# Replacements in an antibody Fv designed against FeaR

The starting design is an antibody Fv modelled against a largely helical patch on the transcriptional activator FeaR from Klebsiella pneumoniae.

Target sequence: MRPVLHQRDPAPSRREKQFQKIIALIDASIQSEHLRPEWLASETGMSVRSLYRLFADQGLVVAQYIKNRRLDLCAQALQNVHDDEKLAGIGYRWGFSDHSHFSTAFKQRFGVTPGEYRKRCR

Starting design: VH: QVQLVQSGAEVKKPGSSVKVSCKASGGTFRKYRYHWVRQAPGQGLEWMGIIALEWDYTYYNQRFKGRVTITADESTSTAYMELSSLRSEDTAVYYCARDNDDGGGNNGLYVWGQGTLVTVSS VL: DIVMTQTPLSLSVTPGQPASISCRSSQSLLDTDGDTYLHWYLQKPGQSPQLLIYEVSNRASGVPDRFSGSGSGTDFTLKISRVEAEDVGVYYCMQSFQTPSTFGQGTKLEIK

In silico complex, binder last:
Amino acid sequence: MRPVLHQRDPAPSRREKQFQKIIALIDASIQSEHLRPEWLASETGMSVRSLYRLFADQGLVVAQYIKNRRLDLCAQALQNVHDDEKLAGIGYRWGFSDHSHFSTAFKQRFGVTPGEYRKRCR
Amino acid sequence: QVQLVQSGAEVKKPGSSVKVSCKASGGTFRKYRYHWVRQAPGQGLEWMGIIALEWDYTYYNQRFKGRVTITADESTSTAYMELSSLRSEDTAVYYCARDNDDGGGNNGLYVWGQGTLVTVSS
Amino acid sequence: DIVMTQTPLSLSVTPGQPASISCRSSQSLLDTDGDTYLHWYLQKPGQSPQLLIYEVSNRASGVPDRFSGSGSGTDFTLKISRVEAEDVGVYYCMQSFQTPSTFGQGTKLEIK
């Protein structure tokens, strides 16, 4: 029995397959502070320009995509009411290089500081 | 026509900093990449870094070990390069340059500023 | 970093004669899109550099058709079919495939 396909779900193009491979590499490397656009381009045999163009075709900015993925994972970690991990530790675990940058970026995305976010979840 | 106009020549003492401006006219400022390239007297061209507002991306040549900061002010269409902890070997002409790649493919440095001579002497 | 090596470093040419400059990269400049990120610049005496050729073989606007670029992968050539007095200066190849971008050492062209 074949799985039921969603309507209008054609086979991925070569560029869609390339994009999905890059997304998978980002997810596999998301905790590494070394995950940067130039590293990602080098690992996939692309120029930084081609990497940004590929993401732009999806309506995305690759540097912002990586940052937002990391912030979302931080937010998920902060929602765990049984985990009192220090705020700096959460930022470092998800690839931020220092707490000040983490807190600023988190507030820009979620409207509140990481500490305020965790407090509201409890 | 697209032009890049840089700030005037500067004489600096070792250990100080310099900030060179690069005002762009013509085109939409945030759509392009702005590069900084320097040339010591009688020497070749050395790439220093890039800022790309549309990409939310900045990269510095590691040869400068964190002494370079590149910024931009979109409201004035001006890019800046700041070099700190100046040494005598930093005496050079500093150029800003822009590509023509608004998504169409010309990533050569099509437009160059007139250059800014920075002299570092005791 | 990608090393760009130019040969020759100096070239003296009789007016009207051809000139050829070689540029070799330490790794391929071809990306998965099929684009090759190799560019040529001329810096005339006392001037800023100017773009001659982008992406191997495309002449920048206003560049005479006596300038042509060719090559692939790691080996690239700039040719001038008939050298004129205004062609005097230093020629640089540059890669924009990986950051940091890098230039060749330069080739100084003089008229005999």
């Amino acid at each position: 029995m074949r799985p039921v396909l969603h309507q209008r779900d054609p086979a991925p193009s070569r560029r869609e397959k390339q994009f999905q491979k890059i997304i998978a590499l980002i997810d596999a490397s998301i905790q590494s502070e070394h995950l940067r656009p130039e590293w990602l381009a080098s690992e996939t045999g692309m120029s930084v320009r081609s990497l940004y163009r590929l993401f732009a075709d999806q309506g995305l900015v690759v540097a912002q995509y990586i940052k937002n993925r990391r912030l979302d994972l931080c937010a998920q970690a902060l929602q765990n009411v049984h985990d009192d991990e220090k705020l700096a530790g959460i930022g470092y675990r998800w690839g931020f290089s220092d707490h000040s940058h983490f807190s600023t970026a988190f507030k820009q995305r979620f409207g509140v500081t990481p500490g305020e976010y965790r407090k509201r979840c409890r | 026509q697209v032009q890049l106009v840089q700030s005037g020549a500067e004489v600096k003492k070792p250990g100080s900093s310099v900030k060179v401006s690069c005002k762009a006219s013509g085109g939409t400022f945030r759509k392009y990449r702005y590069h900084w390239v320097r040339q010591a007297p009688g020497q070749g061209l050395e790439w220093m870094g890039i800022i790309a507002l549309e990409w939310d991306y900045t990269y510095y040549n590691q040869r400068f070990k964190g002494r370079v900061t590149i910024t931009a002010d979109e409201s004035t269409s001006t890019a800046y390069m700041e070099l700190s902890s100046l040494r005598s070997e930093d005496t050079a002409v500093y150029y800003c340059a822009r590509d023509n790649d608004d998504g169409g493919g010309n990533n050569g440095l099509y437009v160059w500023g007139q250059g800014t001579l920075v002299t570092v002497s005791s | 970093d990608i090393v760009m090596t130019q040969t020759p470093l100096s070239l003296s040419v009789t007016p009207g004669q051809p000139a050829s400059i070689s540029c070799r990269s330490s790794q391929s400049l071809l990306d998965t899109d099929g684009d090759t990120y190799l560019h040529w610049y001329l810096q005339k005496p006392g001037q800023s550099p100017q773009l001659l050729i982008y992406e191997v073989s495309n002449r920048a606007s206003g560049v005479p058709d006596r300038f042509s670029g060719s090559g692939s992968g790691t080996d690239f050539t700039l040719k001038i079919s008939r050298v004129e007095a205004e062609d005097v200066g230093v020629y640089y190849c540059m890669q924009s495939f990986q950051t940091p971008s890098t230039f060749g050492q330069g080739t100084k062209l003089e008229i005999k």

All structures and effects here come from a prediction model, not from measurement, so real binding may differ. Binder residues carry H: or L: for the heavy or light chain, and target residues have no prefix. Numbering is sequential along each chain rather than following an antibody scheme.

In CDR-H2, H:W55 and H:Y57 lie against V48 and Y52, and H:Y57 also hydrogen bonds to E38. The target's R49 sits between the chains, forming salt bridges with H:D101 and L:D35. CDR-L1 makes further polar contacts with Q18, S47, S50 and R53, while L:F97 in CDR-L3 covers M46 and S47. Each round modifies the running best, initially this design, and is judged against it.

## Round 1: H:Y57F and H:D101Y

H:Y57F removes the hydroxyl that bonds to E38 from a ring touching P37, V48 and Y52. H:D101Y, in CDR-H3, removes a carboxylate paired with R49. Together they are predicted to be very harmful. The variant cannot be placed reliably; losing polar partners for charged target residues is a plausible cause, but the two effects cannot be separated.

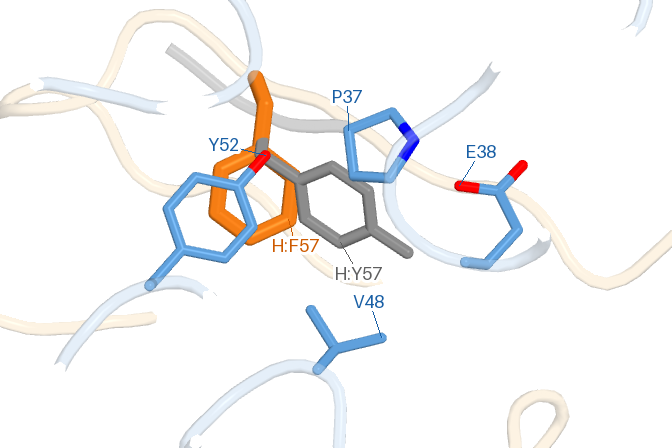
H:Y57F overlaid on the earlier pose, with the old side chain gray, the new one orange, and target residues P37, E38, V48 and Y52 blue. In every panel, a dashed line is a polar contact in that particular model; the text goes by what most predictions agree on, which may be fewer bonds.

## Round 2: H:Y57I and L:D33H

H:Y57I trades the same tyrosine for a branched aliphatic side chain, and L:D33H replaces a CDR-L1 aspartate that bonds to S50 and pairs with R53. Predicted binding is sharply reduced. No trustworthy arrangement emerges. Both rounds so far remove the hydroxyl facing E38, which is suggestive, although neither isolates it.

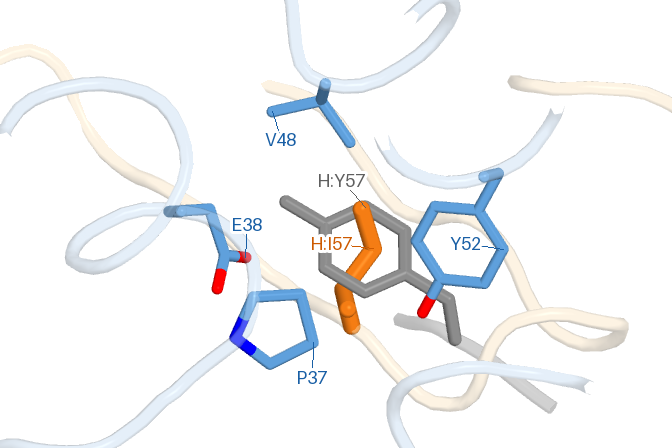
H:Y57I beside P37, E38, V48 and Y52.

## Round 3: H:E54R

H:E54R reverses the charge of a CDR-H2 residue that only grazes V61. It is predicted to diminish binding greatly. The binding mode becomes uncertain, and that faint contact does not explain why. Possibly an added positive charge is unwelcome near this arginine-rich surface.

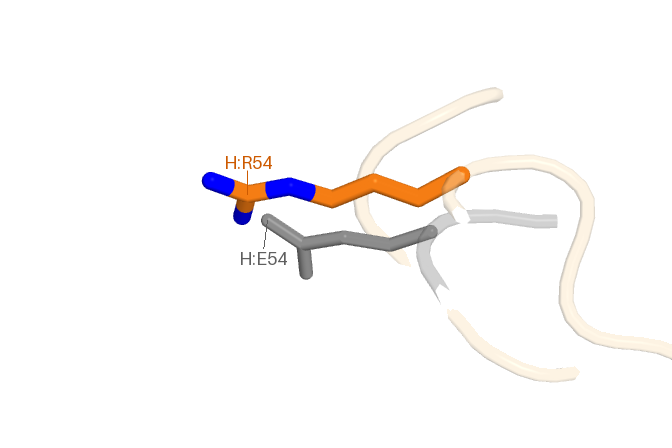
H:E54R overlaid on the earlier pose, with no target residue near enough to draw.

## Round 4: H:W55M and L:D33T

H:W55M puts a flexible chain where the indole rests against V48, R49 and Y52, while L:D33T removes the carboxylate serving S50 and R53. The pair is predicted to be harmful, so the starting design remains the running best. The new contacts are uncertain. Lost aromatic surface, the lost salt bridge, or both could be responsible.

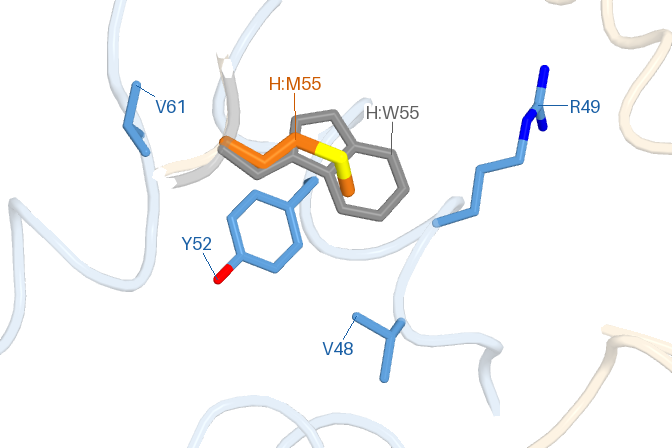
H:W55M with V48, R49, Y52 and V61.

## Round 5: L:F97L

L:F97L shrinks the CDR-L3 side chain lying over M46 and S47 while keeping it hydrophobic. Predicted binding is improved, and this variant becomes the running best.

The leucine only brushes S47 and V48, and L:Y37 no longer leans on S47. The gains are in CDR-H2: H:W55 adds a backbone hydrogen bond to Y52, H:D56 meets Q64, and H:Y57 settles against E38. The smaller residue may let the heavy chain seat more closely.

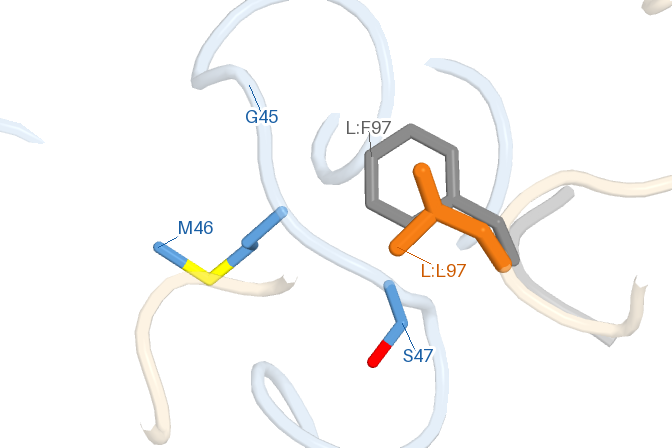
L:F97L near G45, M46 and S47.

## Round 6: H:W55V

H:W55V shortens the tryptophan that spans V48, R49 and Y52 and now also bonds to Y52 through its backbone. The replacement is predicted to be severely harmful. The model finds no dependable placement, probably because valine, though hydrophobic, covers much less of this surface than an indole does.

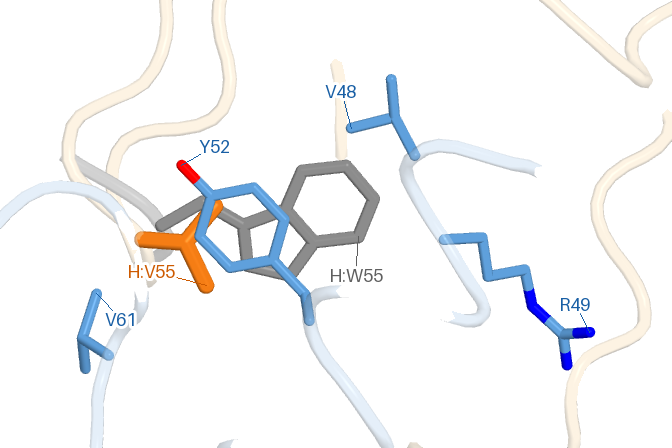
H:W55V overlaid on the earlier pose, with V48, R49, Y52 and V61.

## Round 7: H:D101W

H:D101W exchanges the CDR-H3 aspartate salt-bridged to R49 for a large aromatic residue. This is predicted to diminish binding. The tryptophan lies against R49 and R53, but the salt bridge is gone, as are the H:G105 backbone bond to R49 and the packing of H:Y57 against E38. Added bulk apparently does not repay those losses.

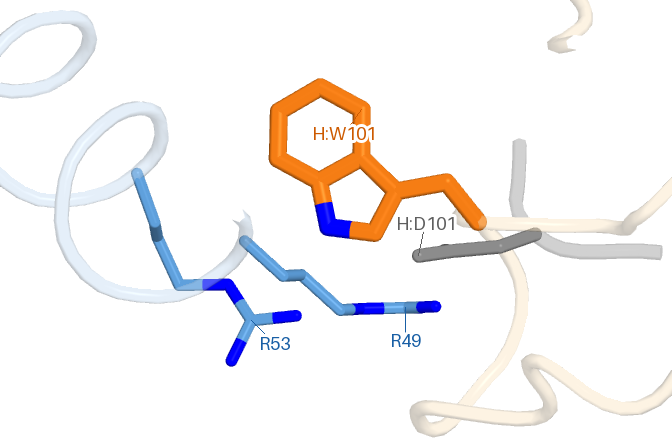
H:D101W next to R49 and R53.

## Round 8: H:W55L

H:W55L offers V48, R49 and Y52 a leucine, longer than valine, in place of the indole. Predicted binding falls steeply. Again no reliable complex results, suggesting that a little more aliphatic reach is no substitute for a broad, flat ring system.

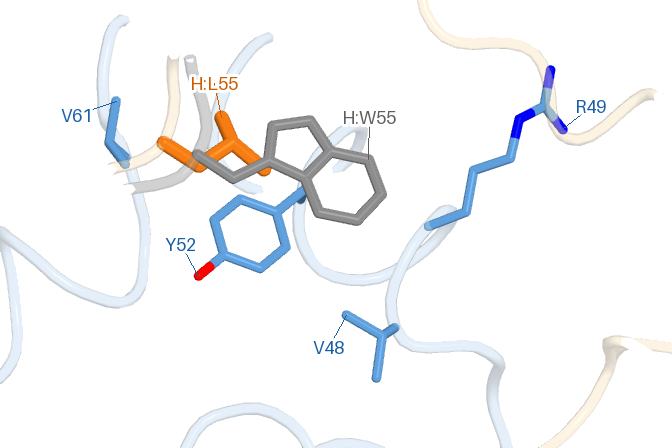
H:W55L overlaid on the earlier pose, beside V48, R49, Y52 and V61.

## Round 9: L:D33L

In the running best, L:D33 forms salt bridges with R49 and R53 and a hydrogen bond with S50. L:D33L substitutes a nonpolar side chain of similar shape. It is predicted to boost binding and is carried forward alongside L:F97L.

The leucine contacts L54. Nearby, L:D31 leaves S47 for M46, and L:T32 comes against G45, making a backbone-to-backbone hydrogen bond. In this setting, a hydrophobic contact and a reseated CDR-L1 seem to outweigh the salt bridges, which often contribute little when exposed to water.

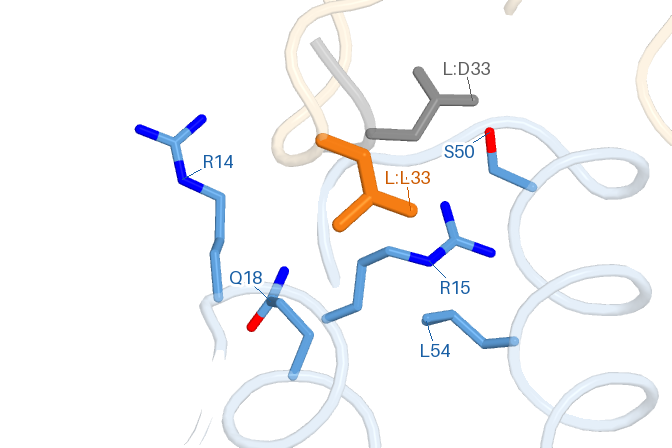
L:D33L, with the old binder overlaid on the new pose, among R14, R15, Q18, S50 and L54.

## Round 10: H:W55V

H:W55V is now made with L:L33 present, the tryptophan still touching V48, R49 and Y52. Once more, predicted binding is greatly reduced. The Fv has no convincing position, so the altered light-chain contacts apparently cannot compensate for the missing indole.

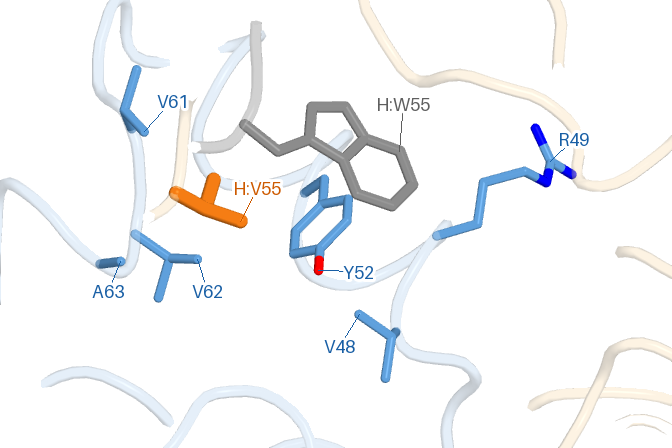
H:W55V with V48, R49, Y52, V61, V62 and A63.

## Round 11: L:T32H

L:T32H enlarges a CDR-L1 threonine that hydrogen bonds to Q18 and the T44 backbone and sits against G45, backbone bonded to backbone. The change is predicted to be highly harmful. Its contacts cannot be assigned, but an imidazole is probably too bulky for such a close approach and unlikely to reproduce the hydroxyl's geometry.

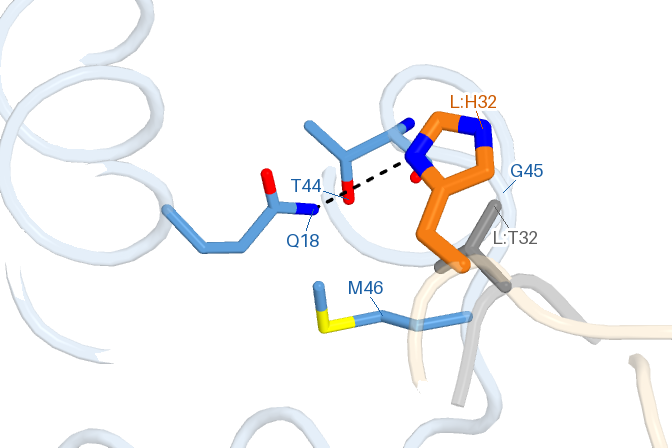
L:T32H beside Q18, T44, G45 and M46.

## Round 12: L:D31M

L:D31M replaces the neighbouring aspartate, which touches M46 and hydrogen bonds to S50, with a longer, nonpolar residue. A large drop in binding is predicted. The model settles on no clear arrangement. A likely factor is that methionine is a poor partner for the serine hydroxyl.

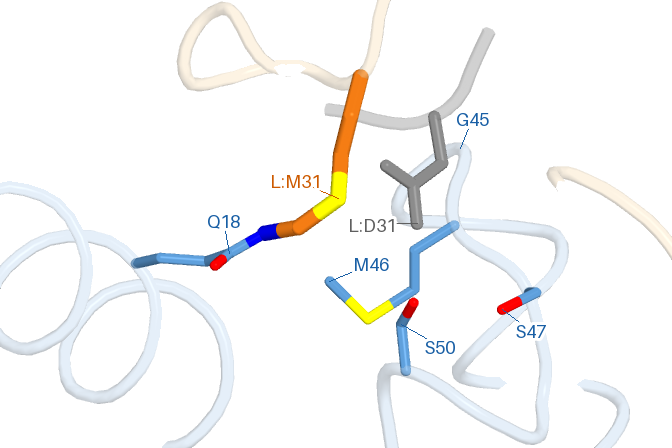
L:D31M with Q18, G45, M46, S47 and S50.

## Round 13: H:W55H

H:W55H keeps an aromatic ring at the position facing V48, R49 and Y52, but a smaller and more polar one. It is predicted to diminish binding markedly. The placement is again unreliable. Taken with valine and leucine, this suggests the site needs tryptophan's combination of size, flatness and hydrophobicity.

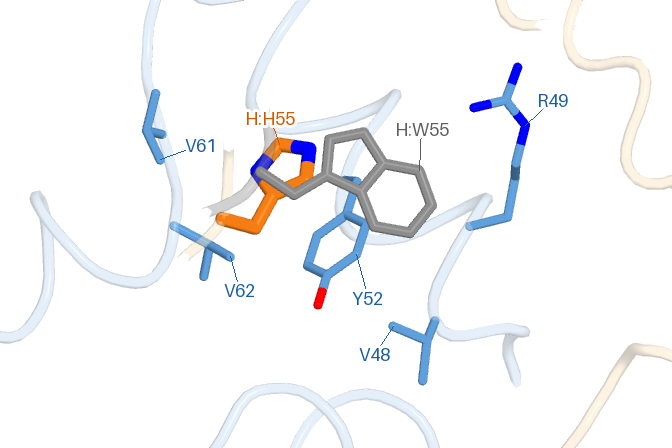
H:W55H near V48, R49, Y52, V61 and V62.

## Round 14: L:D31H

L:D31H swaps the aspartate at M46 and S50 for a ring that can also hydrogen bond. Predicted binding is much reduced. There is no dependable structure to inspect, but the histidine and methionine results together point to a need for short length, negative charge, or both.

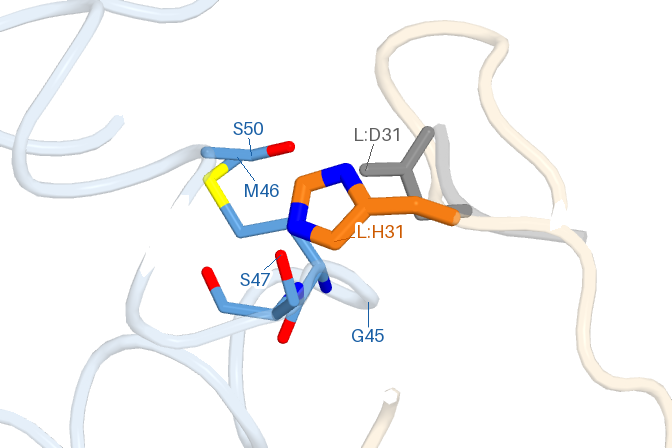
L:D31H overlaid on the earlier pose, with G45, M46, S47 and S50.

## Round 15: H:D56A

H:D56A trims away a CDR-H2 carboxylate that hydrogen bonds to Q64. This is predicted to be harmful, and the running best stands. Alanine makes only glancing contact with A63, so the cost likely reflects the missing hydrogen bond and perhaps the loss of negative charge near K67.

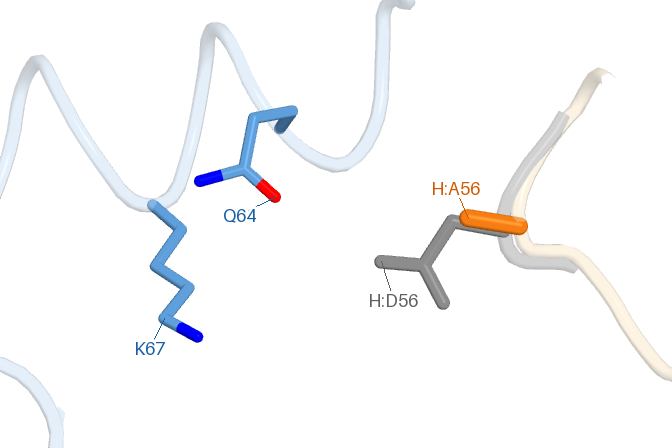
H:D56A beside Q64 and K67.

## Round 16: L:Y37V and L:L97F

L:Y37V removes a CDR-L1 tyrosine that lies against S47 and R49 and hydrogen bonds to both, as well as to S50. L:L97F restores phenylalanine where leucine currently touches M46 and S47. The combination is predicted to be helpful and becomes the running best.

The valine has no persistent target contact, the phenylalanine covers G45 and M46, and L:L33 gains contact with R15. Since leucine was favored at L:97 while the tyrosine was present, the two rings may suit the interface poorly together. Neither replacement is tested alone in this background, so the credit belongs to the pair.

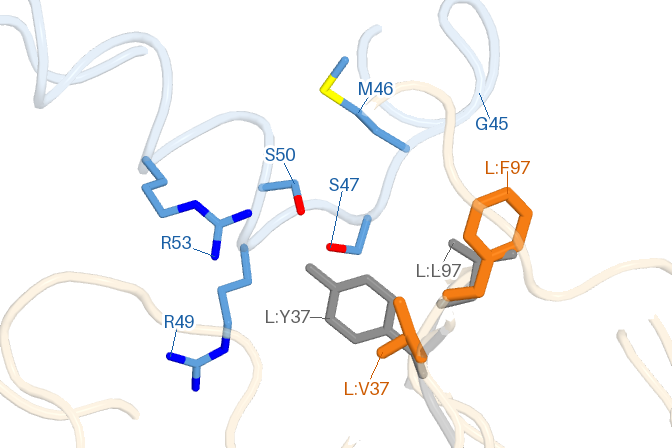
L:L97F and L:Y37V with G45, M46, S47, R49, S50 and R53.

## Round 17: L:L33D

L:L33D returns aspartate to the position where leucine now touches R15, Q18 and L54. Predicted binding is essentially unchanged, and the running best keeps its leucine.

The aspartate pairs with R15 and R53 and bonds to S50. L:D31 regains hydrogen bonds to S47 and L:D35 pairs with R49, while the bonds from L:T32 to T44 and G45 and from H:G105 to R49 disappear. The two contact networks seem comparable, so leucine's earlier advantage probably depends on its surroundings.

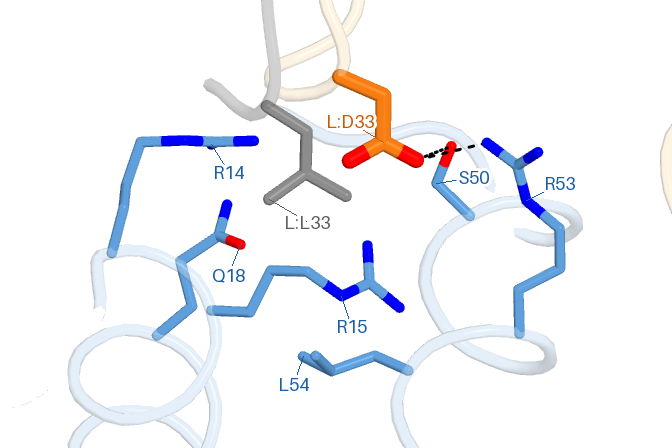
L:L33D among R14, R15, Q18, S50, R53 and L54.

## The best design and what FeaR wants from a binder

The best design overall comes from round 16: VH: QVQLVQSGAEVKKPGSSVKVSCKASGGTFRKYRYHWVRQAPGQGLEWMGIIALEWDYTYYNQRFKGRVTITADESTSTAYMELSSLRSEDTAVYYCARDNDDGGGNNGLYVWGQGTLVTVSS VL: DIVMTQTPLSLSVTPGQPASISCRSSQSLLDTLGDTVLHWYLQKPGQSPQLLIYEVSNRASGVPDRFSGSGSGTDFTLKISRVEAEDVGVYYCMQSFQTPSTFGQGTKLEIK

It differs from the start by L:D33L and L:Y37V. Its predicted binding is far better, with moderate confidence in the modelled interface.

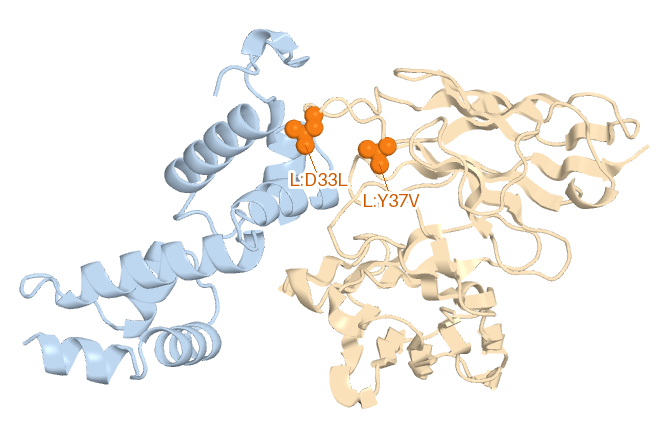
The final complex, with the target pale blue, the binder pale orange, and the side chains changed by L:D33L and L:Y37V as orange spheres.

The predictions most clearly favor tryptophan at H:55, spread over V48, R49 and Y52. Beside it they favor aspartate at H:56, which in the final model bonds to Q64 and pairs with K67. H:Y57 spans P37, E38, V48 and Y52 and looks worth keeping, although it is only ever replaced together with another residue. At H:101, aspartate is preferred to tryptophan.

On the light chain, the predictions favor small polar side chains along the stretch from T44 to S50, namely aspartate at L:31 and threonine at L:32. L:33 is more accommodating, accepting either leucine against L54 or aspartate paired with arginines in the final background. At L:37 and L:97, the favored designs combine one aromatic residue with a smaller aliphatic one, ending with valine and phenylalanine respectively.

The changes to avoid, according to these predictions, are shrinking H:W55, enlarging L:D31 or L:T32, removing the carboxylate of H:D56, and placing arginine at H:54.